Scientist: The target is an ArsR family transcriptional regulator from Rhodocyclales: MSFSDFLRKDLRLVILRILNDMPAYRANSSVLSNVLHQFGHTATRDQVKAELRWLEEIDCVSIEEAGSVLVATLKERGQNAAEGKTVIDGIARPRAH
The starting nanobody is: QVQLVESGGGLVQAGGSLRLSCAASGNLSDIDTAGWYRQTPGSQRELVATIISRDSFEAGNTNYVDSVKGRFTISGDNAKNTVYLQMSSLKPEDTAVYYCNLRLYDRSLGRWAAYWGQGTQVTVSS

Structure prediction before any mutation:
């Protein structure tokens, strides 16, 4: 697995974890991009949007467009992946706590 | 709250070795992901090495940027909540401020959180 593939899978997991901690499980792509820096991810805003669309395609989030940002809401499948209750190819597995 | 302390930097001749440490303290459960980053003046902070721990750091997956493969080793000690970067065969281009980033379960917040260390200078002279 390449270093970039490793980082992309982790980025997807961290996005889902952030949403899982947000009020109403909801955040826009600009907020996500800023919070991701705290987790060591320097993904561009465009990359964050692309990953949100990927997560939408596999039913982990729903997306509403709001001007230049995407507003993502966590769905049950995405919450299960963030919590380690399901394993999804392309998303890093979380550690139990 | 959770605090990180970095140590082990300093001045070393090319070809030498240093071991960086990053220790977490506070009300935390486990570290599940750690990374070492480095930054030179005028540049963005870049990821150097990362480790993902599933059950322990001994079983963890490691990844390195190409420029340090075979020279740097990231490792951790779950009992001490500490992550290390063993740097060998050091080169002048490794000169930078090194930062650790630890992702851990913060029991006071009740969620996964990530924390940055303060940075430690590594200077490699020719």
């Amino acid at each position: 697995m390449s270093f970039s593939d490793f980082l992309r899978k982790d980025l997807r997991l961290v996005i889902l974890r952030i949403l899982n901690d947000m009020p109403a499980y909801r955040a826009n792509s600009s907020v996500l991009s800023n919070v991701l820096h705290q987790f060591g991810h320097t993904a561009t805003r465009d990359q964050v949007k692309a990953e949100l669309r990927w997560l939408e395609e596999i039913d982990c989030v729903s997306i509403e467009e709001a001007g230049s940002v995407l507003v993502a809401t966590l769905k049950e499948r995405g919450q299960n992946a963030a919590e380690g209750k399901t394993v999804i190819d392309g998303i890093a597995r979380p550690r139990a706590h | 709250q959770v605090q990180l302390v970095e140590s082990g930097g300093g001045l070393v001749q090319a070809g030498g070795s240093l071991r960086l440490s990053c220790a977490a303290s506070g009300n935390l459960s486990d570290i599940d992901t750690a990374g070492w980053y480095r930054q030179t003046p005028g540049s963005q902070r870049e990821l150097v090495a990362t480790i993902i721990s599933r059950d322990s750091f001994e079983a963890g997956n490691t990844n390195y940027v190409d420029s340090v493969k075979g020279r740097f080793t990231i490792s951790g000690d779950n009992a001490k909540n500490t992550v290390y970067l063993q740097m060998s065969s050091l080169k002048p281009e490794d000169t930078a401020v090194y930062y650790c980033n630890l992702r851990l379960y913060d029991r006071s917040l009740g969620r996964w959180a990530a924390y940055w260390g303060q940075g430690t200078q590594v200077t490699v002279s020719s």
How does it sit, numbering each chain sequentially rather than by an antibody scheme?

Colleague: All structures and binding outcomes here are computed, not measured. The binder's framework and CDR2 cover target F3 and F6. Binder Y37, N101, A114 and W116 hydrogen-bond to the target's Q38–G40 stretch. Binder D32 and R103 form salt bridges with target R17 and D10, respectively, while binder W112 lies against target R17, R95 and H97.

Scientist: Does the binder gain or lose affinity with I to G at position 31, S to I at 53, R to S at 103 and W to Y at 112?

Colleague: It loses heavily in the prediction, with no reliable pose. Serine cannot keep the salt bridge to target D10, and tyrosine offers less surface than tryptophan, though neither swap is tested alone.

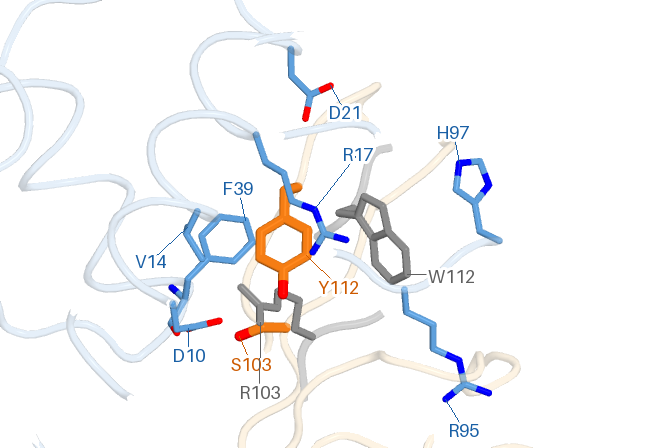
Binder W112Y and R103S overlaid on the earlier pose near target D10, R17 and F39, with old side chains gray, new orange and target residues blue. The close-ups each come from a single predicted structure, whose polar contacts are dashed; the text goes by what most predictions agree on, which may be fewer bonds.

Scientist: How does R to S at position 111, with A to F at 114, stack up against the baseline?

Colleague: Far behind on predicted binding, and its placement is uncertain. Binder A114 sits against target F39 with its backbone bonded to target Q38, so a ring may not fit. Binder R111's packing against target D21 is also at stake.

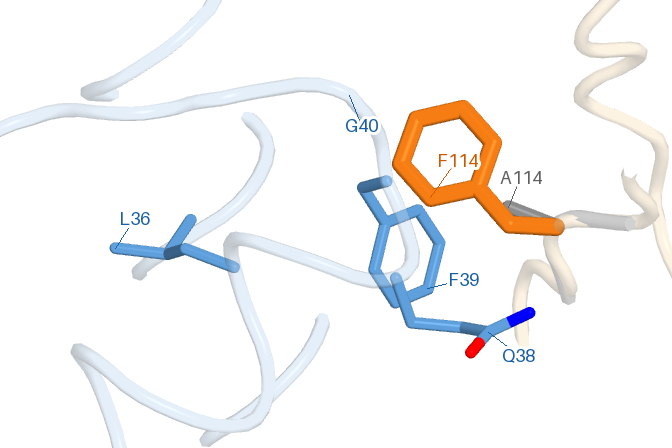
Binder A114F overlaid on the earlier pose near target Q38 and F39.

Scientist: Stronger or weaker with D to G at position 55 and A to Y at 113?

Colleague: Much stronger, as modelled, and this becomes the baseline. Position 55 gives up a backbone hydrogen bond to target R95, and Y113, like the alanine, only grazes target F39. However, binder R111 and W112 gain hydrogen bonds to target D21, and W112 now meets target F39, suggesting that CDR3 seats better.

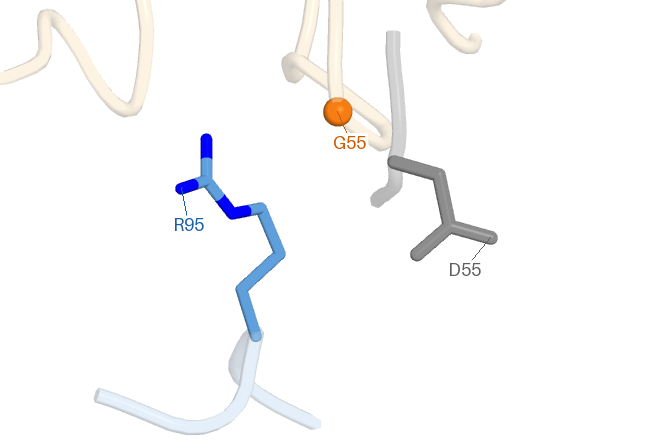
Binder D55G beside target R95.

Scientist: Is affinity gained or lost with R to S at position 54, N to V at 101, G to D at 110 and R to K at 111?

Colleague: Predicted affinity falls sharply, leaving no dependable pose. Valine cannot replace N101's hydrogen bond to the target's Q38 backbone, and an aspartate at 110 might repel target D21.

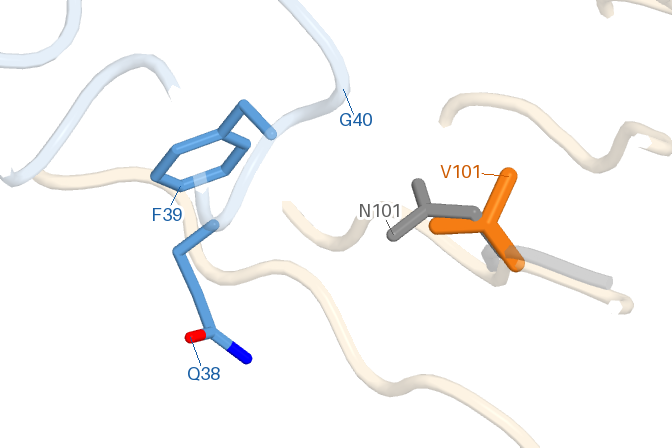
Binder N101V overlaid on the earlier pose near target Q38, F39 and G40.

Scientist: Where does a mutant stand with S to F at position 53, R to E at 54, E to A at 58 and Y to A at 113?

Colleague: Far behind in computed binding. Contacts with target R95 increase, but binder R111 and W112 lose their hydrogen bonds to target D21. Those bonds arrive and leave with Y113, hinting that it supports the loop.

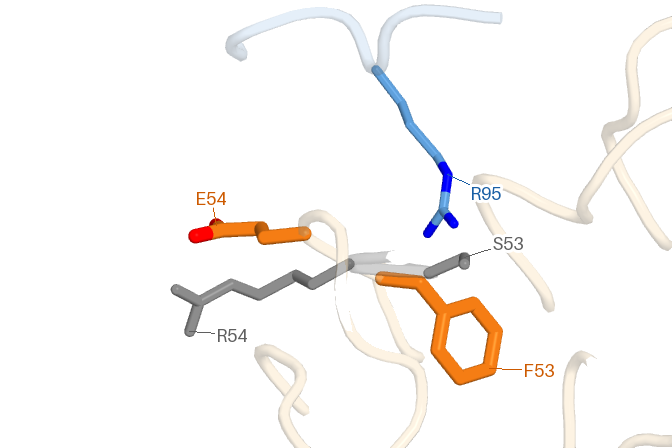
Binder S53F and R54E with target R95.

Scientist: Stronger or weaker for D to H at position 32 and Y to H at 115?

Colleague: Much weaker by prediction, with no settled placement. Binder Y115 only brushes target Q38, so the likelier cause is removing the negative charge that pairs with target R17.

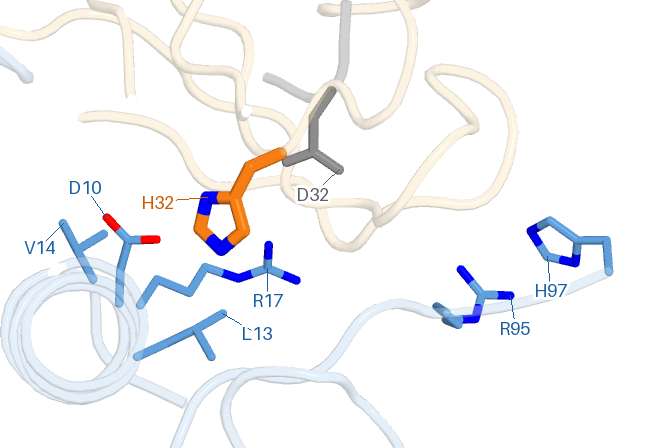
Binder D32H near target D10, R17 and R95.

Scientist: Do we gain or lose with A to V at position 34, S to F at 53, F to G at 57 and G to R at 110?

Colleague: We gain predicted affinity, and all four join the baseline. The first three make no lasting target contact, and R110 only skims target D21. Binder Q44 newly rests against target T42, but the contacts don't clearly explain the gain.

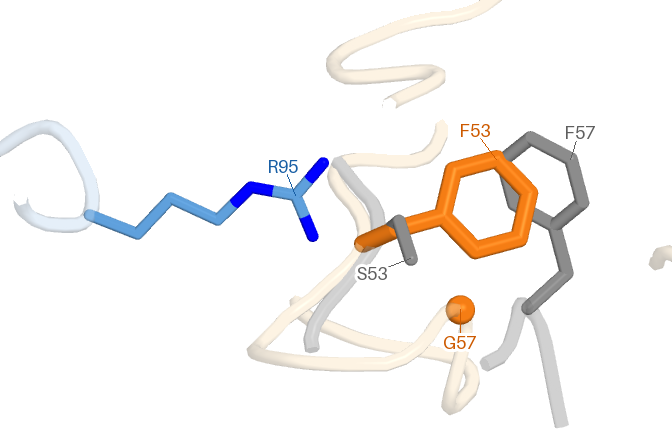
Binder S53F and F57G with target R95.

Scientist: How does the mutant with G to A at position 55, R to W at 103, R to V at 111 and Y to R at 113 compare?

Colleague: Its modelled binding is far behind, its pose unresolved. Tryptophan cannot supply R103's charge for target D10, and the other CDR3 swaps may disturb the loop beside target D21.

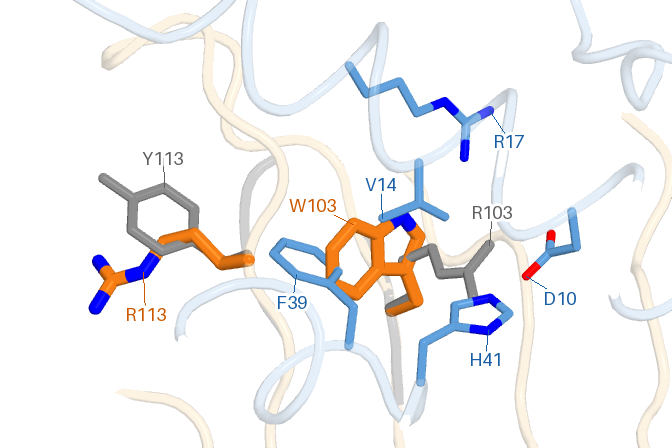
Binder R103W and Y113R overlaid on the earlier pose near target D10 and F39.

Scientist: Stronger or weaker with D to R at position 32, S to Y at 56, Y to Q at 105 and W to L at 112?

Colleague: Predicted to be much weaker, and the pose shifts. The salt bridge to target R17 disappears, and of the tryptophan's contacts, leucine keeps only target F39. Binder Q105 trades packing against target H97 for hydrogen bonds to target R17 and P94, apparently too little compensation.

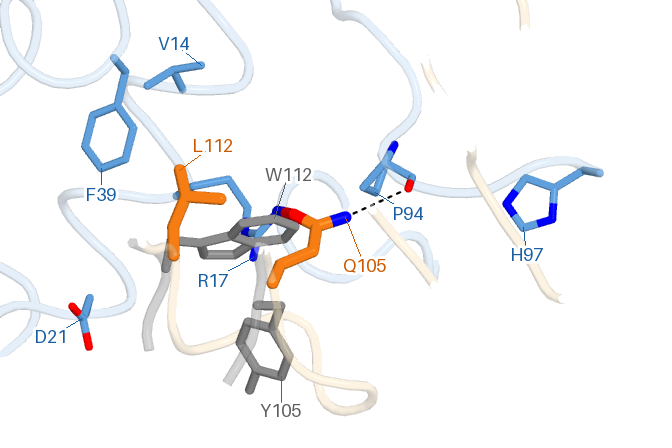
Binder W112L and Y105Q near target R17, F39, P94 and H97.

Scientist: Gain or loss for D to Q at position 30, D to Y at 32, Y to L at 105 and A to I at 114?

Colleague: A large predicted loss, without a trustworthy pose. Target R17 loses its acidic partner and target H97 an aromatic neighbour, while branched isoleucine may crowd target Q38 and F39. Any could contribute.

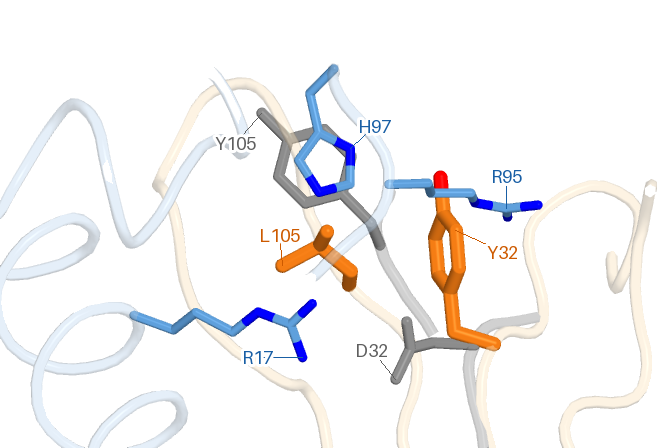
Binder Y105L and D32Y overlaid on the earlier pose near target R17 and H97.

Scientist: How do D to G at position 30, N to S at 101, R to Q at 103 and A to W at 114 stack up together?

Colleague: Far behind on expected binding, with placement unclear. Serine may not reach the target's Q38 backbone, glutamine lacks the charge for target D10, and tryptophan probably overfills alanine's space.

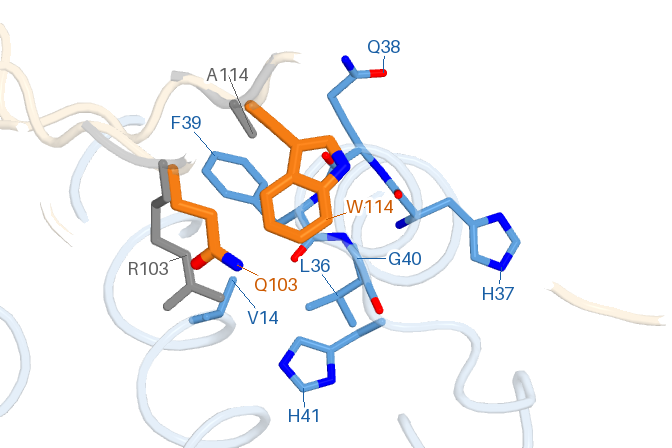
Binder R103Q and A114W overlaid on the earlier pose near target Q38 and F39.

Scientist: Stronger or weaker with D to F at position 30, R to K at 103, R to N at 107 and R to Y at 110?

Colleague: Much weaker in the prediction, and no firm pose emerges. Lysine stays positive, so arginine's reach and flat end may matter against target D10 and F39, though the accompanying swaps cloud that inference.

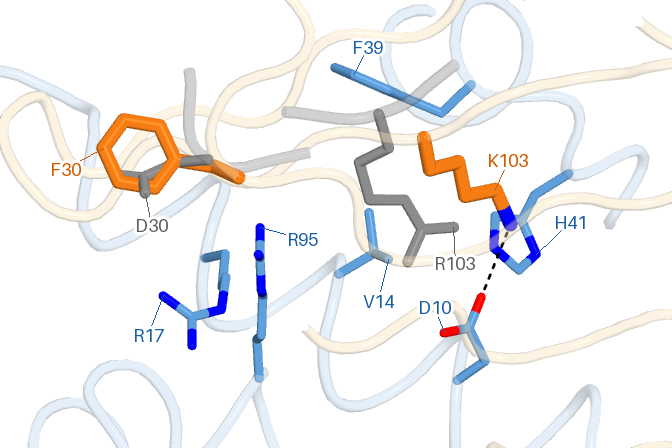
Binder R103K and D30F near target D10, F39 and R95.

Scientist: Does R to E at position 54, with S to G at 56, gain or lose affinity?

Colleague: Neither, as computed, so the baseline stays. Neither original residue holds the target, and E54 merely grazes target R95, which may explain why reversing the charge is tolerated.

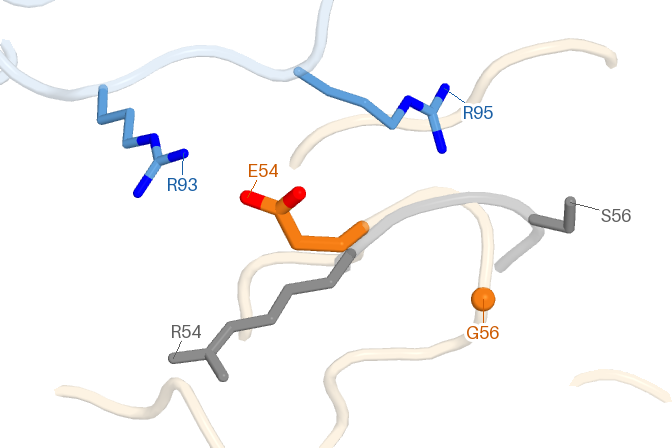
Binder R54E and S56G with target R93 and R95.

Scientist: How does R to Y at position 103, with Y to W at 115, fare against the baseline?

Colleague: Predicted binding trails far behind, with no reliable placement. Binder Y115 has no stable contact, so suspicion falls on 103, where tyrosine cannot form the salt bridge to target D10.

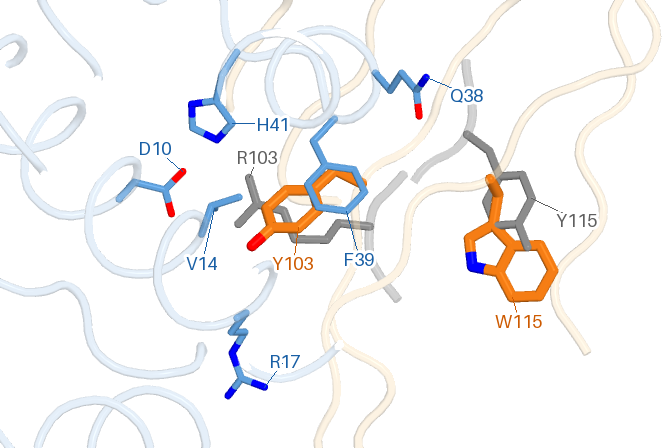
Binder R103Y and Y115W near target D10, Q38 and F39.

Scientist: Stronger or weaker for T to V at position 50, Y to R at 105, R to P at 111 and A to L at 114?

Colleague: Much weaker as modelled, and the pose is uncertain. All four original residues touch the target. Proline may distort the loop at target D21, arginine may repel target R17, and leucine may crowd target F39.

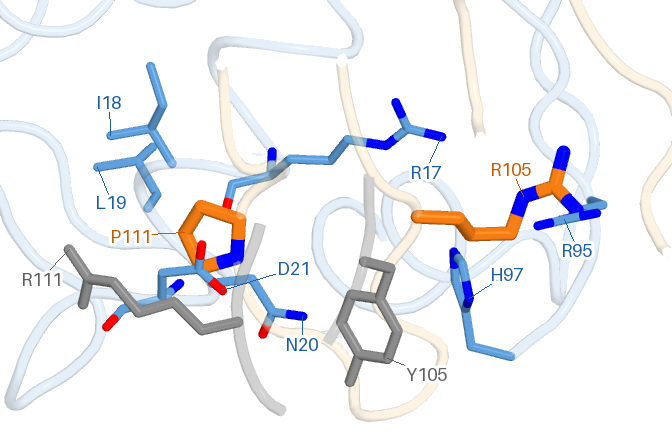
Binder R111P and Y105R overlaid on the earlier pose near target R17, D21 and H97.

Scientist: Is there a gain or loss with G to A at position 55 and N to K at 101?

Colleague: A large computed loss, with no convincing pose. Binder G55 makes no lasting contact, whereas N101 bonds to the target's Q38 backbone, where long, charged lysine probably fits poorly.

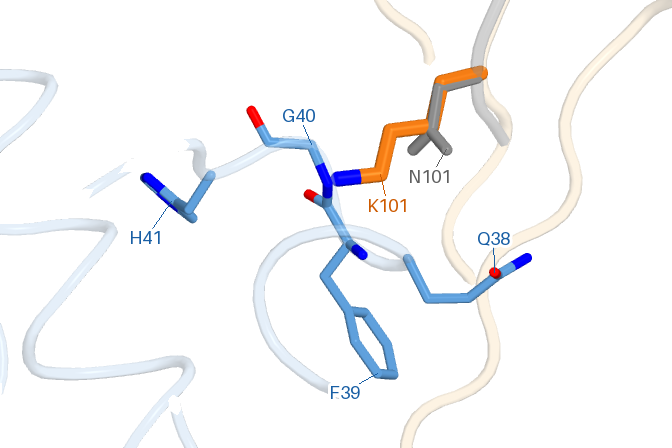
Binder N101K overlaid on the earlier pose near target Q38 and G40.

Scientist: Where does G to D at position 55, with S to T at 56, stand?

Colleague: Roughly level in predicted binding, so neither is kept. Neither position engages the target before or after. Tolerating aspartate's return suggests, without proving, that Y113 matters more than G55 in their shared gain.

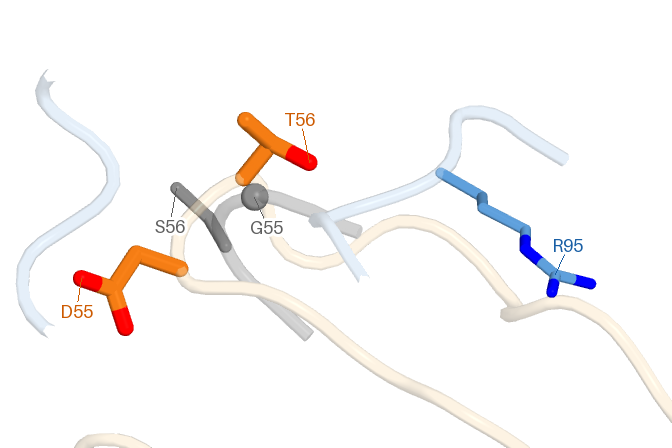
Binder G55D and S56T with target R95.

Scientist: Stronger or weaker with D to E at position 30 and Y to F at 113?

Colleague: About equal by prediction, and the baseline holds. Binder E30 gains a hydrogen bond to target H97, and binder W116 one to the target's H37 backbone, without evident benefit. F113 still brushes target F39, so tyrosine's hydroxyl looks dispensable.

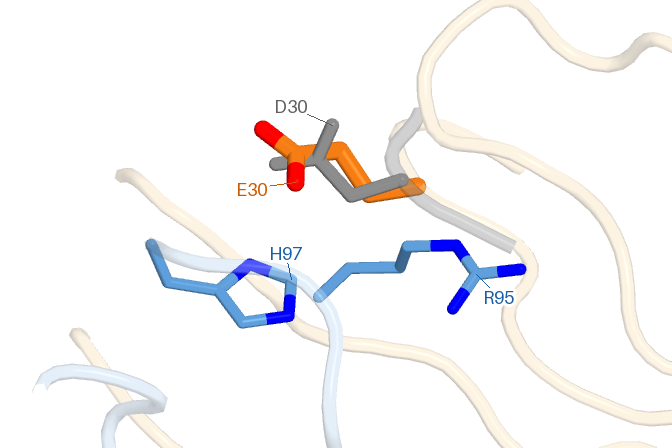
Binder D30E near target R95 and H97.

Scientist: Does affinity rise or fall with G to S at position 57, Y to F at 105, Y to M at 113 and A to V at 114?

Colleague: Predicted affinity falls steeply. Binder F105 still lies against target H97, but positions 114 and 101 both lose their hydrogen bonds to target Q38. Even valine may be bulky enough to push that segment away, though losing the ring at 113 could contribute.

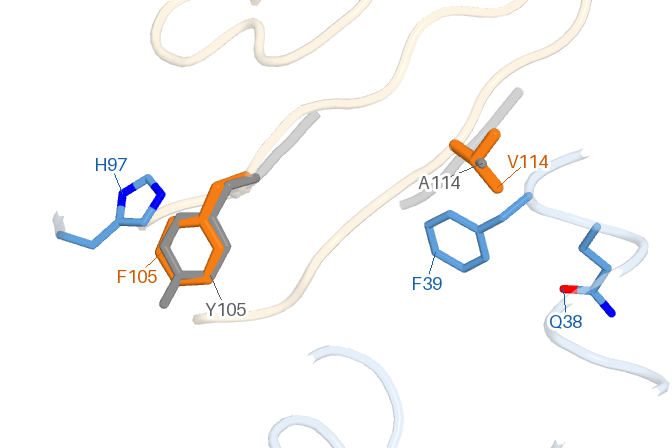
Binder A114V and Y105F near target Q38, F39 and H97.

Scientist: Which design is best overall?

Colleague: The one carrying V34, F53, G55, G57, R110 and Y113. It has a confidently modelled interface and is predicted to bind far better than the start. Its sequence is: QVQLVESGGGLVQAGGSLRLSCAASGNLSDIDTVGWYRQTPGSQRELVATIIFRGSGEAGNTNYVDSVKGRFTISGDNAKNTVYLQMSSLKPEDTAVYYCNLRLYDRSLRRWYAYWGQGTQVTVSS

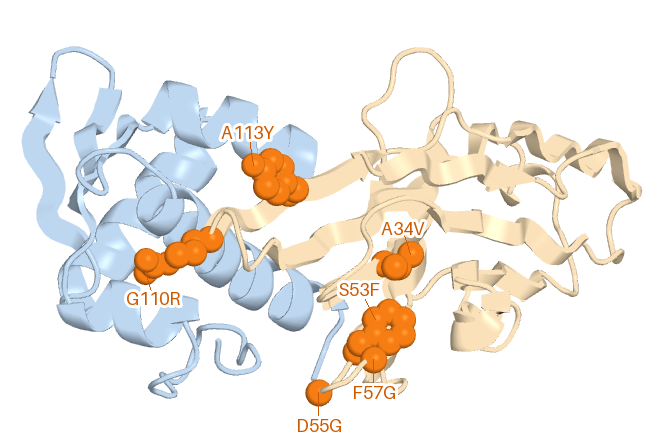
The final complex, with target pale blue, binder pale orange and side chains that differ from the start as orange spheres.

Scientist: So what does this target want from a binder?

Colleague: The predictions favor binder D32 and R103 as charge partners for target R17 and D10, and aromatic Y105 and W112 against target H97, with the tryptophan also covering target R17 and F39. They favor compact, polar N101 and small A114, which join binder Y37 and W116 in hydrogen-bonding to the target's Q38–G40 stretch. Binder L47, T50, I52, N63 and V65 provide packing for target F3 and F6.

An aromatic residue at binder 113 seems to help indirectly, while binder positions 54 to 56 tolerate some variety. Because the swaps come in groups, these preferences are inferences, but the predictions argue against breaking either salt bridge, replacing N101, shrinking W112 or enlarging A114.